# Designing a nanobody against clostridial HPr

The target is the phosphocarrier protein HPr from Clostridia, a small protein of the bacterial sugar phosphotransferase system.

Target sequence: MREYLYELNDPMGLHARPASLIFMEARKYCCSIEAHWESDKADCKSLLSLMGLGVTGGSVIRFKFDGEDEDAAITGIRAVLEKI

Starting nanobody (VHH) sequence: EVQLVESGGGVVQPGRSLRLSCAASGFTVSDALMHWVRQAPGKGLEWIGNIRSSGSTKYNPSLKSLVTISRDDSTNTLYLQMNSLRAEDTAIYYCARDGYDYDSDSYPDGGEDYWGKGTLVTVSS

The two are predicted to dock like this:
């Protein structure tokens, strides 16, 4: 299992555009990819779940990667997150 | 078979209120994580809020004071109450079932999200 902490600076939070970018990248991998914020979590392979996490700007999201291709997945997701 | 049918859309004047319905079949709405999402003409999807099986709700912060999500378990129906409507609230409104179930921490039915066909709300004077 791998984890990555990311601070979301977008003042509108994890709205449809950044959520779509994460979603489209996450679907490339077989491993489990979850976004954790406070006591809630979202499947990064579900656009509904990502938007429904309700993350506000300035929040720290913990991404969890667990599976055979987790090393490739964390690399890909980090690249997407740096463009947000 | 999972089906979601939204209704209650139409043309309304600014400042009015509107309640949308989502009739669900093929599953029990109180066992699922249910969402409302909208899409304004020429724009992307905007998440409105959700209701968990426990009945807890969470809302998009920009809409929190204007909307309320509820459900009626006896009719297996999800509702969206919208108040003080503005022209910018013109959109197709969808109800959706999340493929993830928080209570079982699992993906029932293969983890697939299900969407209704949507109902159009036009806010115009």
């Amino acid at each position: 299992m791998r984890e990555y902490l990311y601070e979301l600076n977008d003042p509108m939070g994890l709205h449809a555009r950044p959520a779509s970018l994460i979603f489209m990248e996450a679907r490339k991998y077989c491993c489990s990819i979850e976004a954790h914020w406070e006591s809630d979590k979202a499947d990064c392979k579900s656009l509904l779940s990502l938007m429904g996490l309700g993350v506000t700007g300035g929040s720290v999201i913990r991404f969890k990667f667990d599976g055979e291709d987790e090393d490739a997945a964390i690399t890909g997701i980090r690249a997407v997150l740096e463009k947000i | 078979e999972v089906q979601l049918v939204e209704s209650g859309g139409g043309v309304v004047q600014p400042g009015r209120s509107l309640r949308l319905s989502c009739a669900a079949s093929g599953f029990t709405v109180s066992d699922a994580l249910m969402h409302w999402v909208r899409q304004a003409p020429g724009k992307g999807l905007e998440w409105i809020g959700n209701i968990r099986s426990s009945g807890s709700t969470k809302y998009n912060p920009s809409l929190k004071s204007l909307v309320t999500i509820s459900r009626d378990d006896s009719t297996n129906t999800l509702y969206l109450q919208m108040n003080s409507l503005r022209a910018e609230d013109t959109a197709i409104y969808y109800c959706a079932r999340d493929g993830y179930d928080y209570d079982s921490d699992s993906y029932p039915d293969g983890g697939e999200d299900y969407w209704g066909k949507g109902t159009l709300v036009t806010v115009s004077s």

The site on HPr has two kinds of surface. A strand presents the charged residues Asp40, Lys41 and Asp43, while a neighbouring helix presents the hydrophobic Leu48 and Met51 alongside Ser49 and Gly52. Ser46 lies in a loop between them.

The structures and effects described here are computed predictions, plausible but untested by experiment. Residues are numbered sequentially along each chain, without an antibody numbering scheme. Each mutant is compared with its parent, the best design up to that point.

## 1. D113I

Which is predicted to bind more tightly, the D113I mutant or its parent? The parent, by a wide margin. In the binder's CDR3, Asp113 hydrogen-bonds to target Ser46 and rests against Leu48. Isoleucine is hydrophobic like that leucine, but its side chain cannot form a hydrogen bond, which may be why the mutant has no reliable binding position.

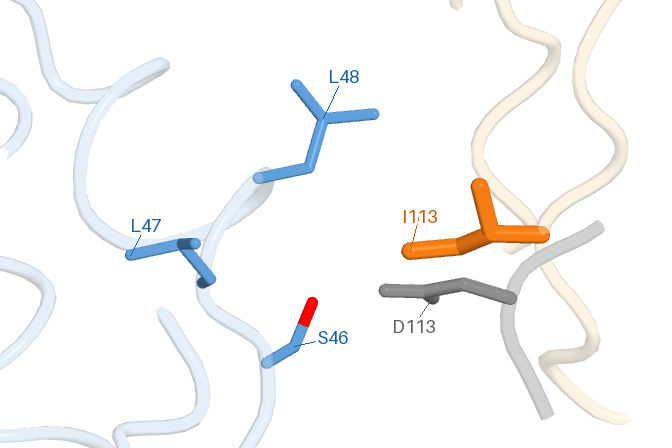
D113I near target Ser46, Leu47 and Leu48, with the old side chain gray, the new one orange and target residues blue. Only one of the repeated predictions is pictured each time, with dashes for its possible hydrogen bonds; some don't hold up in repeat predictions, and the text doesn't count them.

## 2. D113L

Should we expect D113L to boost binding? No, expect a steep decline. Leucine branches differently from isoleucine, yet this mutant cannot be placed with confidence either. The shared problem is probably the loss of a polar partner for target Ser46.

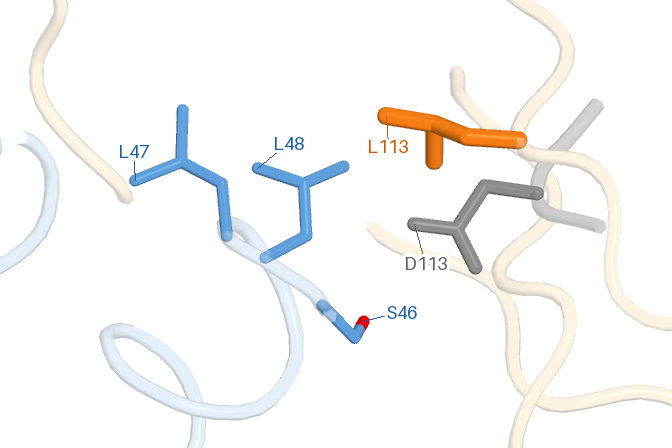
D113L beside target Ser46, Leu47 and Leu48.

## 3. Y102G

As we decide what to keep, should the Y102G mutant bind worse than the parent? Yes, it is predicted to be weaker. Tyr102 in CDR3 lies against target Lys41 and hydrogen-bonds to its backbone. Glycine still makes a backbone hydrogen bond with that lysine, but the ring contact disappears, as does the salt bridge from binder Asp105 to Lys41. A more flexible loop may hold this residue less well.

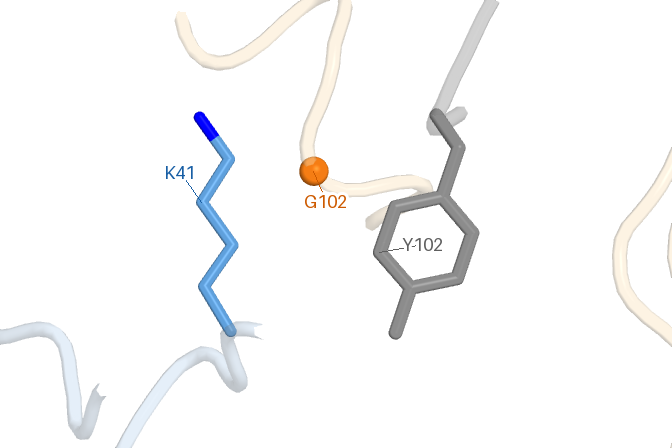
Y102G and target Lys41, with the old binder laid onto the new pose.

## 4. H35Y

What verdict describes the predicted effect of H35Y on binding? Decline, and a large one. His35 in CDR1 sits against target Leu48. The tyrosine mutant has no dependable bound arrangement, perhaps because the larger ring crowds the space that the leucine occupies.

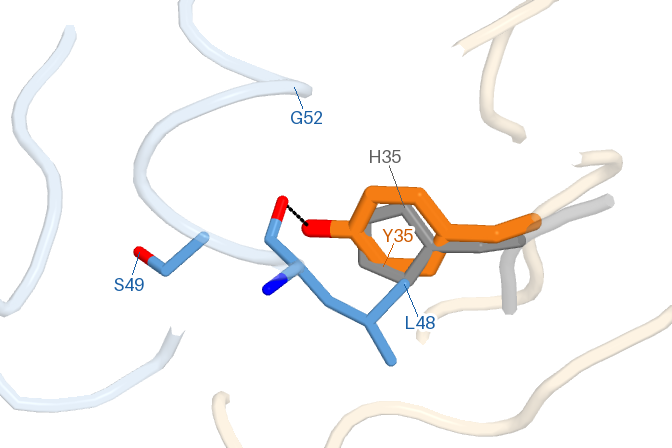
H35Y with target Leu48, Ser49 and Gly52.

## 5. H35D

Between the H35D mutant and the parent, which should hold HPr more tightly? The parent is strongly favored in the prediction. Aspartate is smaller than histidine but also yields no convincing complex, so bulk alone cannot explain both results. It plausibly removes packing against target Leu48 while putting a charge beside that hydrophobic side chain.

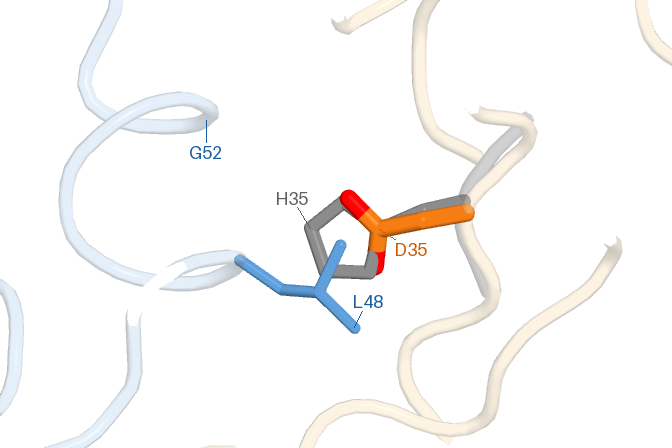
H35D with target Leu48 and Gly52.

## 6. Y100L

Is Y100L likely to strengthen binding? No, a large loss is expected. Tyr100 in CDR3 leans on target Lys41, and a flat aromatic ring suits the long hydrocarbon stem of a lysine. Leucine lacks both the ring and its hydroxyl. The mutant's placement is too uncertain to show which matters.

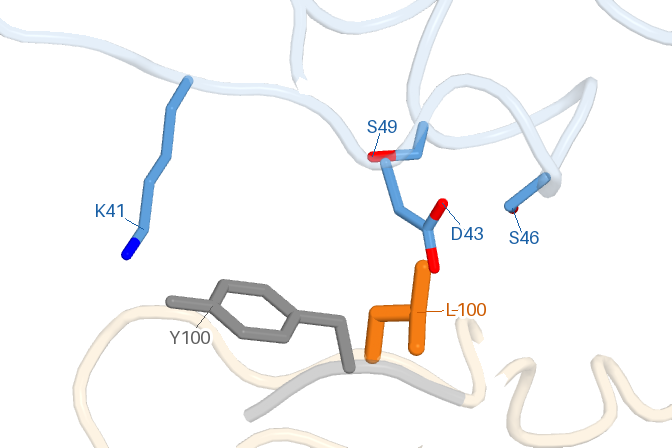
Y100L among target Lys41, Asp43, Ser46 and Ser49.

## 7. K58M

Would keeping K58M leave us with a weaker binder? Yes, much weaker by prediction. Lys58 in CDR2 forms a salt bridge with target Asp40 and a hydrogen bond to the backbone of Leu53. Methionine has a similar shape without the charged amino group that makes both interactions, a likely reason why no well-defined complex emerges.

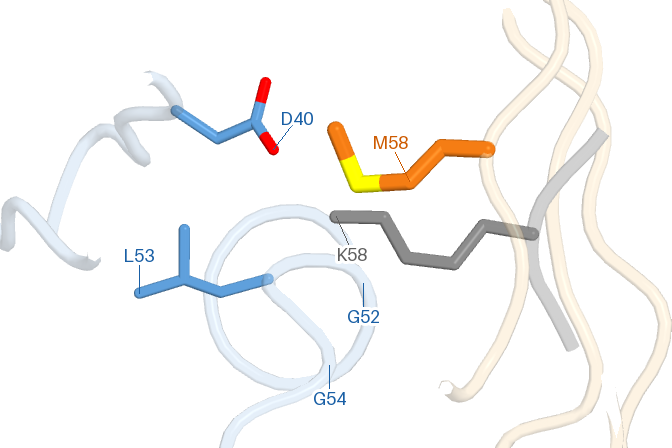
K58M near target Asp40, Gly52, Leu53 and Gly54.

## 8. Y107W

What is Y107W predicted to bring to binding? Improvement, and a large one. Tyr107 in CDR3 packs against target Asp43, whereas tryptophan spreads across Lys41, Ala42, Asp43 and Ser49. Binder Asp105 also gains a backbone hydrogen bond to Lys41.

In exchange, binder Tyr100 and Tyr102 give up their packing against Lys41, and Tyr102 loses its hydrogen bond. The broader ring's coverage of the strand appears to outweigh these losses. The Y107W mutant becomes the parent.

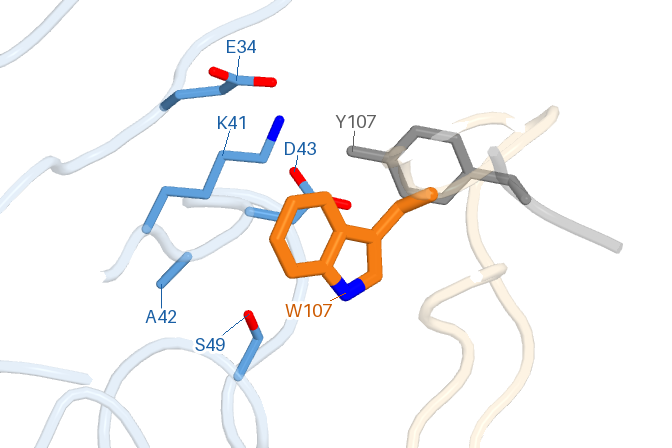
Y107W with target Glu34, Lys41, Ala42, Asp43 and Ser49.

## 9. D105W

Which should bind more tightly, this new parent or its D105W mutant? The parent, with a large predicted advantage. Asp105 in CDR3 engages target Lys41 through a backbone hydrogen bond and a salt bridge. Tryptophan keeps the hydrogen bond but cannot pair with the charge, and elsewhere binder Leu45 loses contact with target Met51. The negative charge seems more useful here than extra surface.

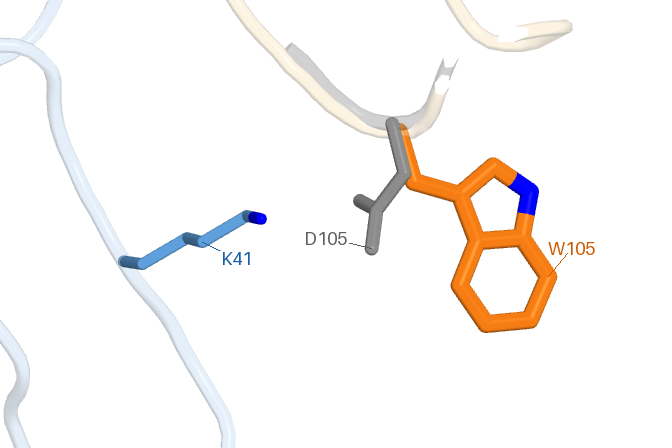
D105W beside target Lys41.

## 10. A96L

Can we expect a boost from A96L? No, predicted binding falls sharply. Ala96, at the base of CDR3, meets target Leu48 with just a methyl group. Leucine is chemically compatible with that neighbour, but the mutant finds no clear binding position, suggesting that there is little room to spare.

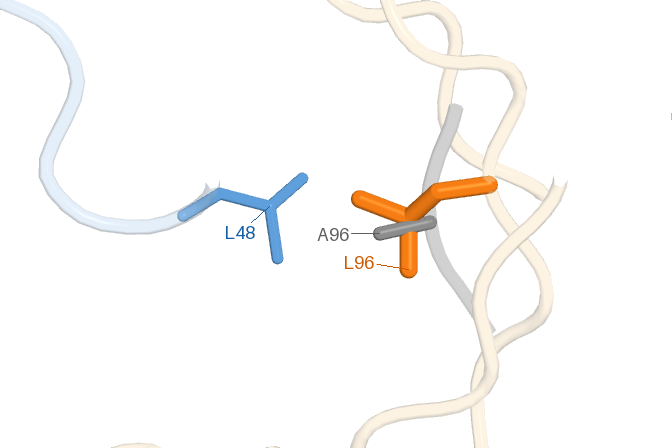
A96L beside target Leu48.

## 11. D113I

With Trp107 in place, should the D113I mutant bind worse than its parent? Yes, far worse in the prediction. The parent's Asp113 still bonds to target Ser46 and touches Leu48, and isoleucine again leaves the complex poorly defined. The tryptophan apparently cannot compensate.

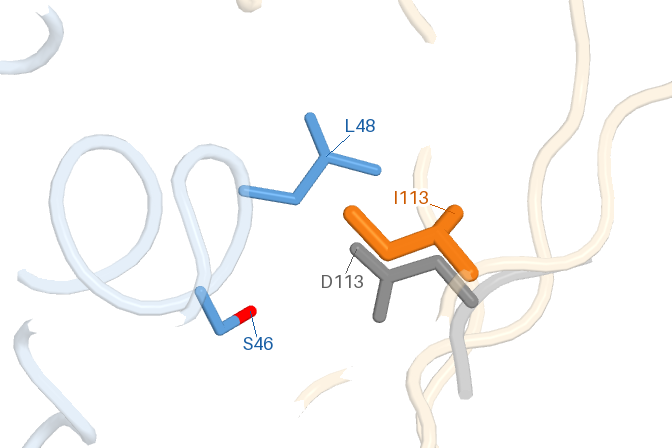
D113I with target Ser46 and Leu48.

## 12. D98Y

Which word sums up the expected effect of D98Y? Decline, by a wide margin. Asp98 in CDR3 hydrogen-bonds to target Ser49 in the starting design, but only grazes Leu48 and Ser49 in this parent. Such light contact does not explain why the mutant has no trustworthy placement. Tyrosine may be too bulky, or the aspartate may help shape the loop.

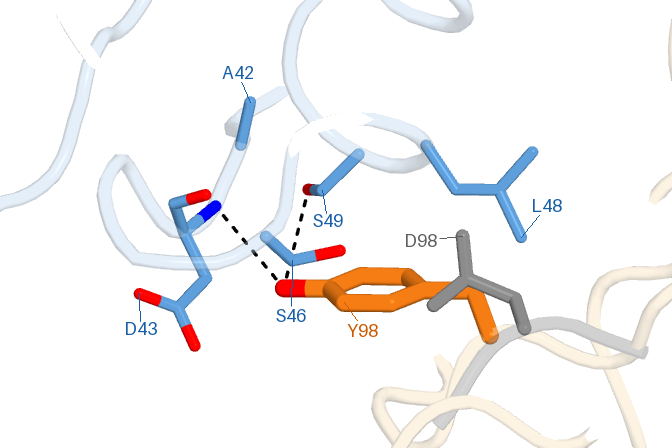
D98Y among target Ala42, Asp43, Ser46, Leu48 and Ser49.

## 13. R52K

Set the R52K mutant beside the parent: which is predicted to bind more tightly? The mutant is. Arg52 in CDR2 pairs with target Asp40 in the starting design but has no consistent target contact in the parent. Lysine restores that salt bridge, while binder Trp107 trades its contact with Ser49 for one with Glu34. Since the charge is unchanged, the shorter side chain probably fits this geometry better. R52K is carried forward with Y107W.

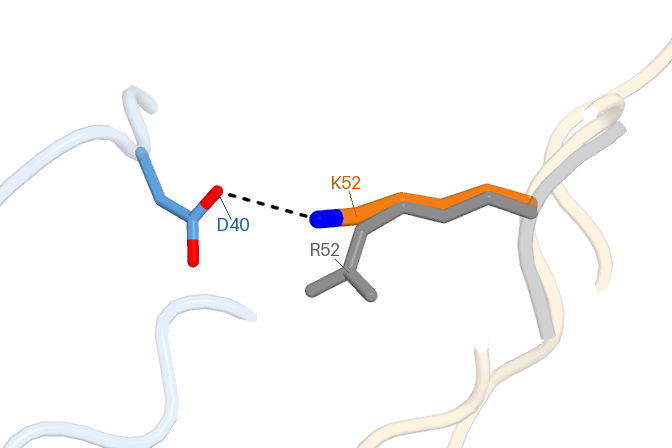
R52K beside target Asp40.

## 14. Y100Q

Should Y100Q improve binding? No, expect a large decline. Binder Tyr100 now only brushes target Lys41, and glutamine instead makes faint contact with Asp43 and Ser49. The nanobody shifts on HPr, however. Its Asp98 gains a hydrogen bond to Ser49, but Asp105 loses its hydrogen bond and salt bridge to Lys41, and Leu45 leaves Met51. Together with Y100L, this suggests that the tyrosine supports the binding shape of CDR3.

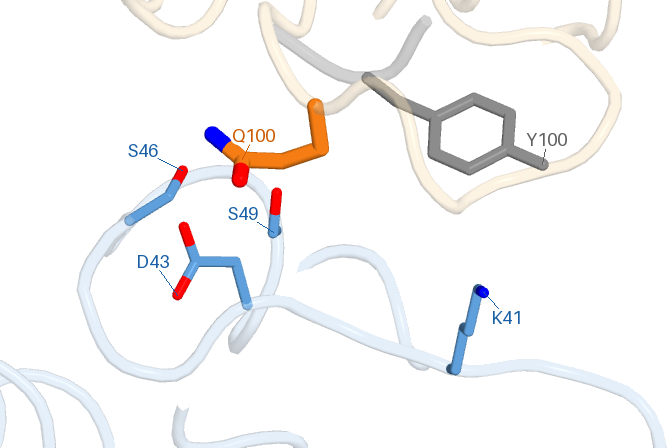
Y100Q among target Lys41, Asp43, Ser46 and Ser49.

## 15. D113L

If we add D113L to the parent carrying Lys52 and Trp107, should binding be worse? Yes, the predicted loss is large. Leucine cannot reproduce the hydrogen bond from Asp113 to target Ser46, and once more the mutant has no reliable bound position.

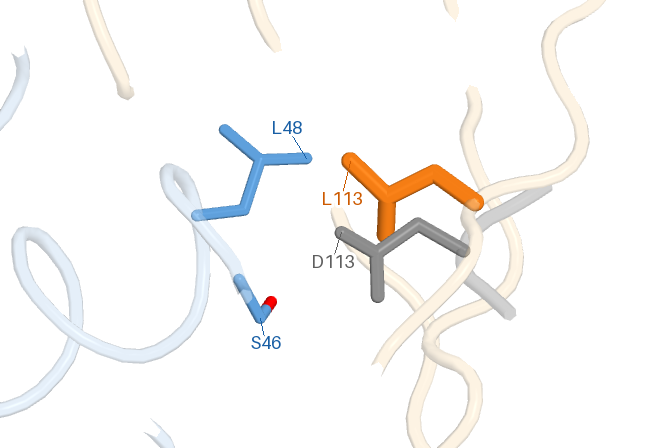
D113L with target Ser46 and Leu48.

## 16. D113I

What verdict fits the predicted effect of D113I on this same parent? Decline, again severe. Aspartate's contacts with target Ser46 and Leu48 give way to an uncertain complex. The same result in each parent suggests a local need for polarity that gains elsewhere do not remove.

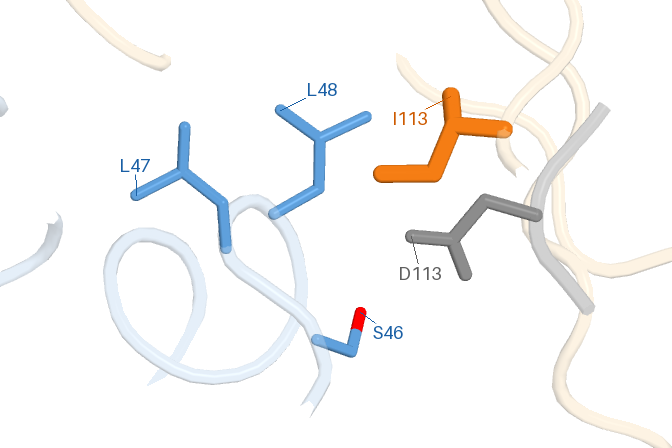
D113I beside target Ser46, Leu47 and Leu48.

## 17. A96W

Does the A96W mutant or the parent have the tighter predicted binding? The parent, by far. Like alanine, tryptophan contacts target Leu48, and binder Val37 now touches that leucine too. But binder Asp113 loses its packing against Leu48, and Leu45 loses Met51. As with A96L, added bulk seems to disturb a snug fit.

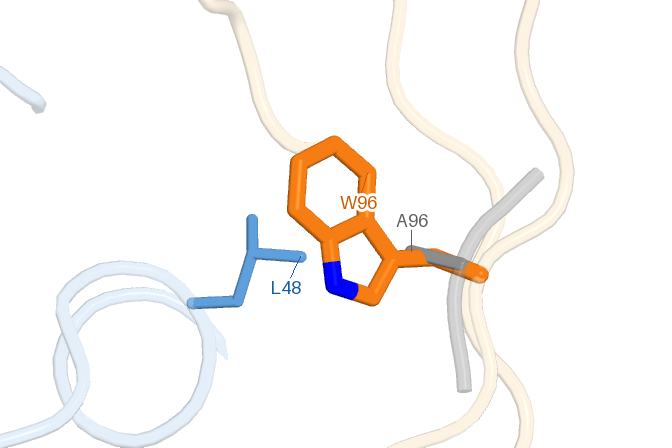
A96W beside target Leu48.

## What HPr wants from a binder

The best design carries R52K and Y107W. It is predicted to bind far better than the starting nanobody, and its interface is modelled with confidence.

Final sequence: EVQLVESGGGVVQPGRSLRLSCAASGFTVSDALMHWVRQAPGKGLEWIGNIKSSGSTKYNPSLKSLVTISRDDSTNTLYLQMNSLRAEDTAIYYCARDGYDYDSDSWPDGGEDYWGKGTLVTVSS

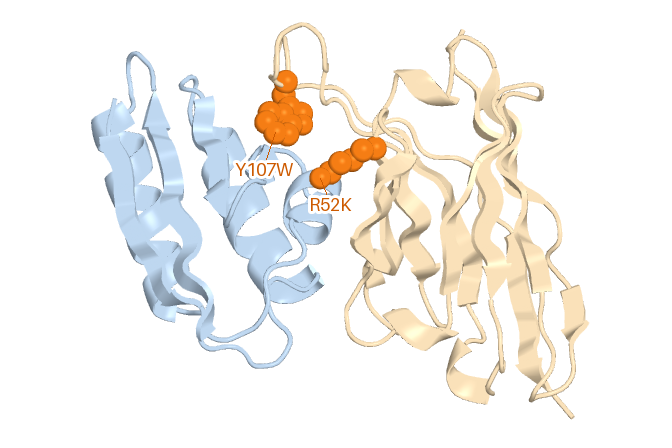
The final complex, with HPr pale blue, the nanobody pale orange and the R52K and Y107W side chains as orange spheres.

Along the target's strand surface, the predictions favor complementary charges and a broad aromatic ring. Binder Lys52 and Lys58 pair with target Asp40, binder Asp105 pairs with Lys41, and Trp107 covers target Glu34, Lys41, Ala42 and Asp43.

At the helix, they favor keeping the existing fit. Target Leu48 is surrounded by binder His35, a small Ala96, Trp115 and Asp113, which also hydrogen-bonds to target Ser46. The hydrophobic framework residues Leu45 and Trp47 cover target Met51, though no substitution tests the framework contacts.

The predictions disfavor hydrophobic replacements for the binder's charged residues at 58, 105 and 113, added bulk at 96 or 98, and tyrosine or aspartate at 35. They also favor retaining Tyr100 and, at least in the starting design, Tyr102. A CDR3 residue that hardly meets the target can still matter greatly to predicted binding.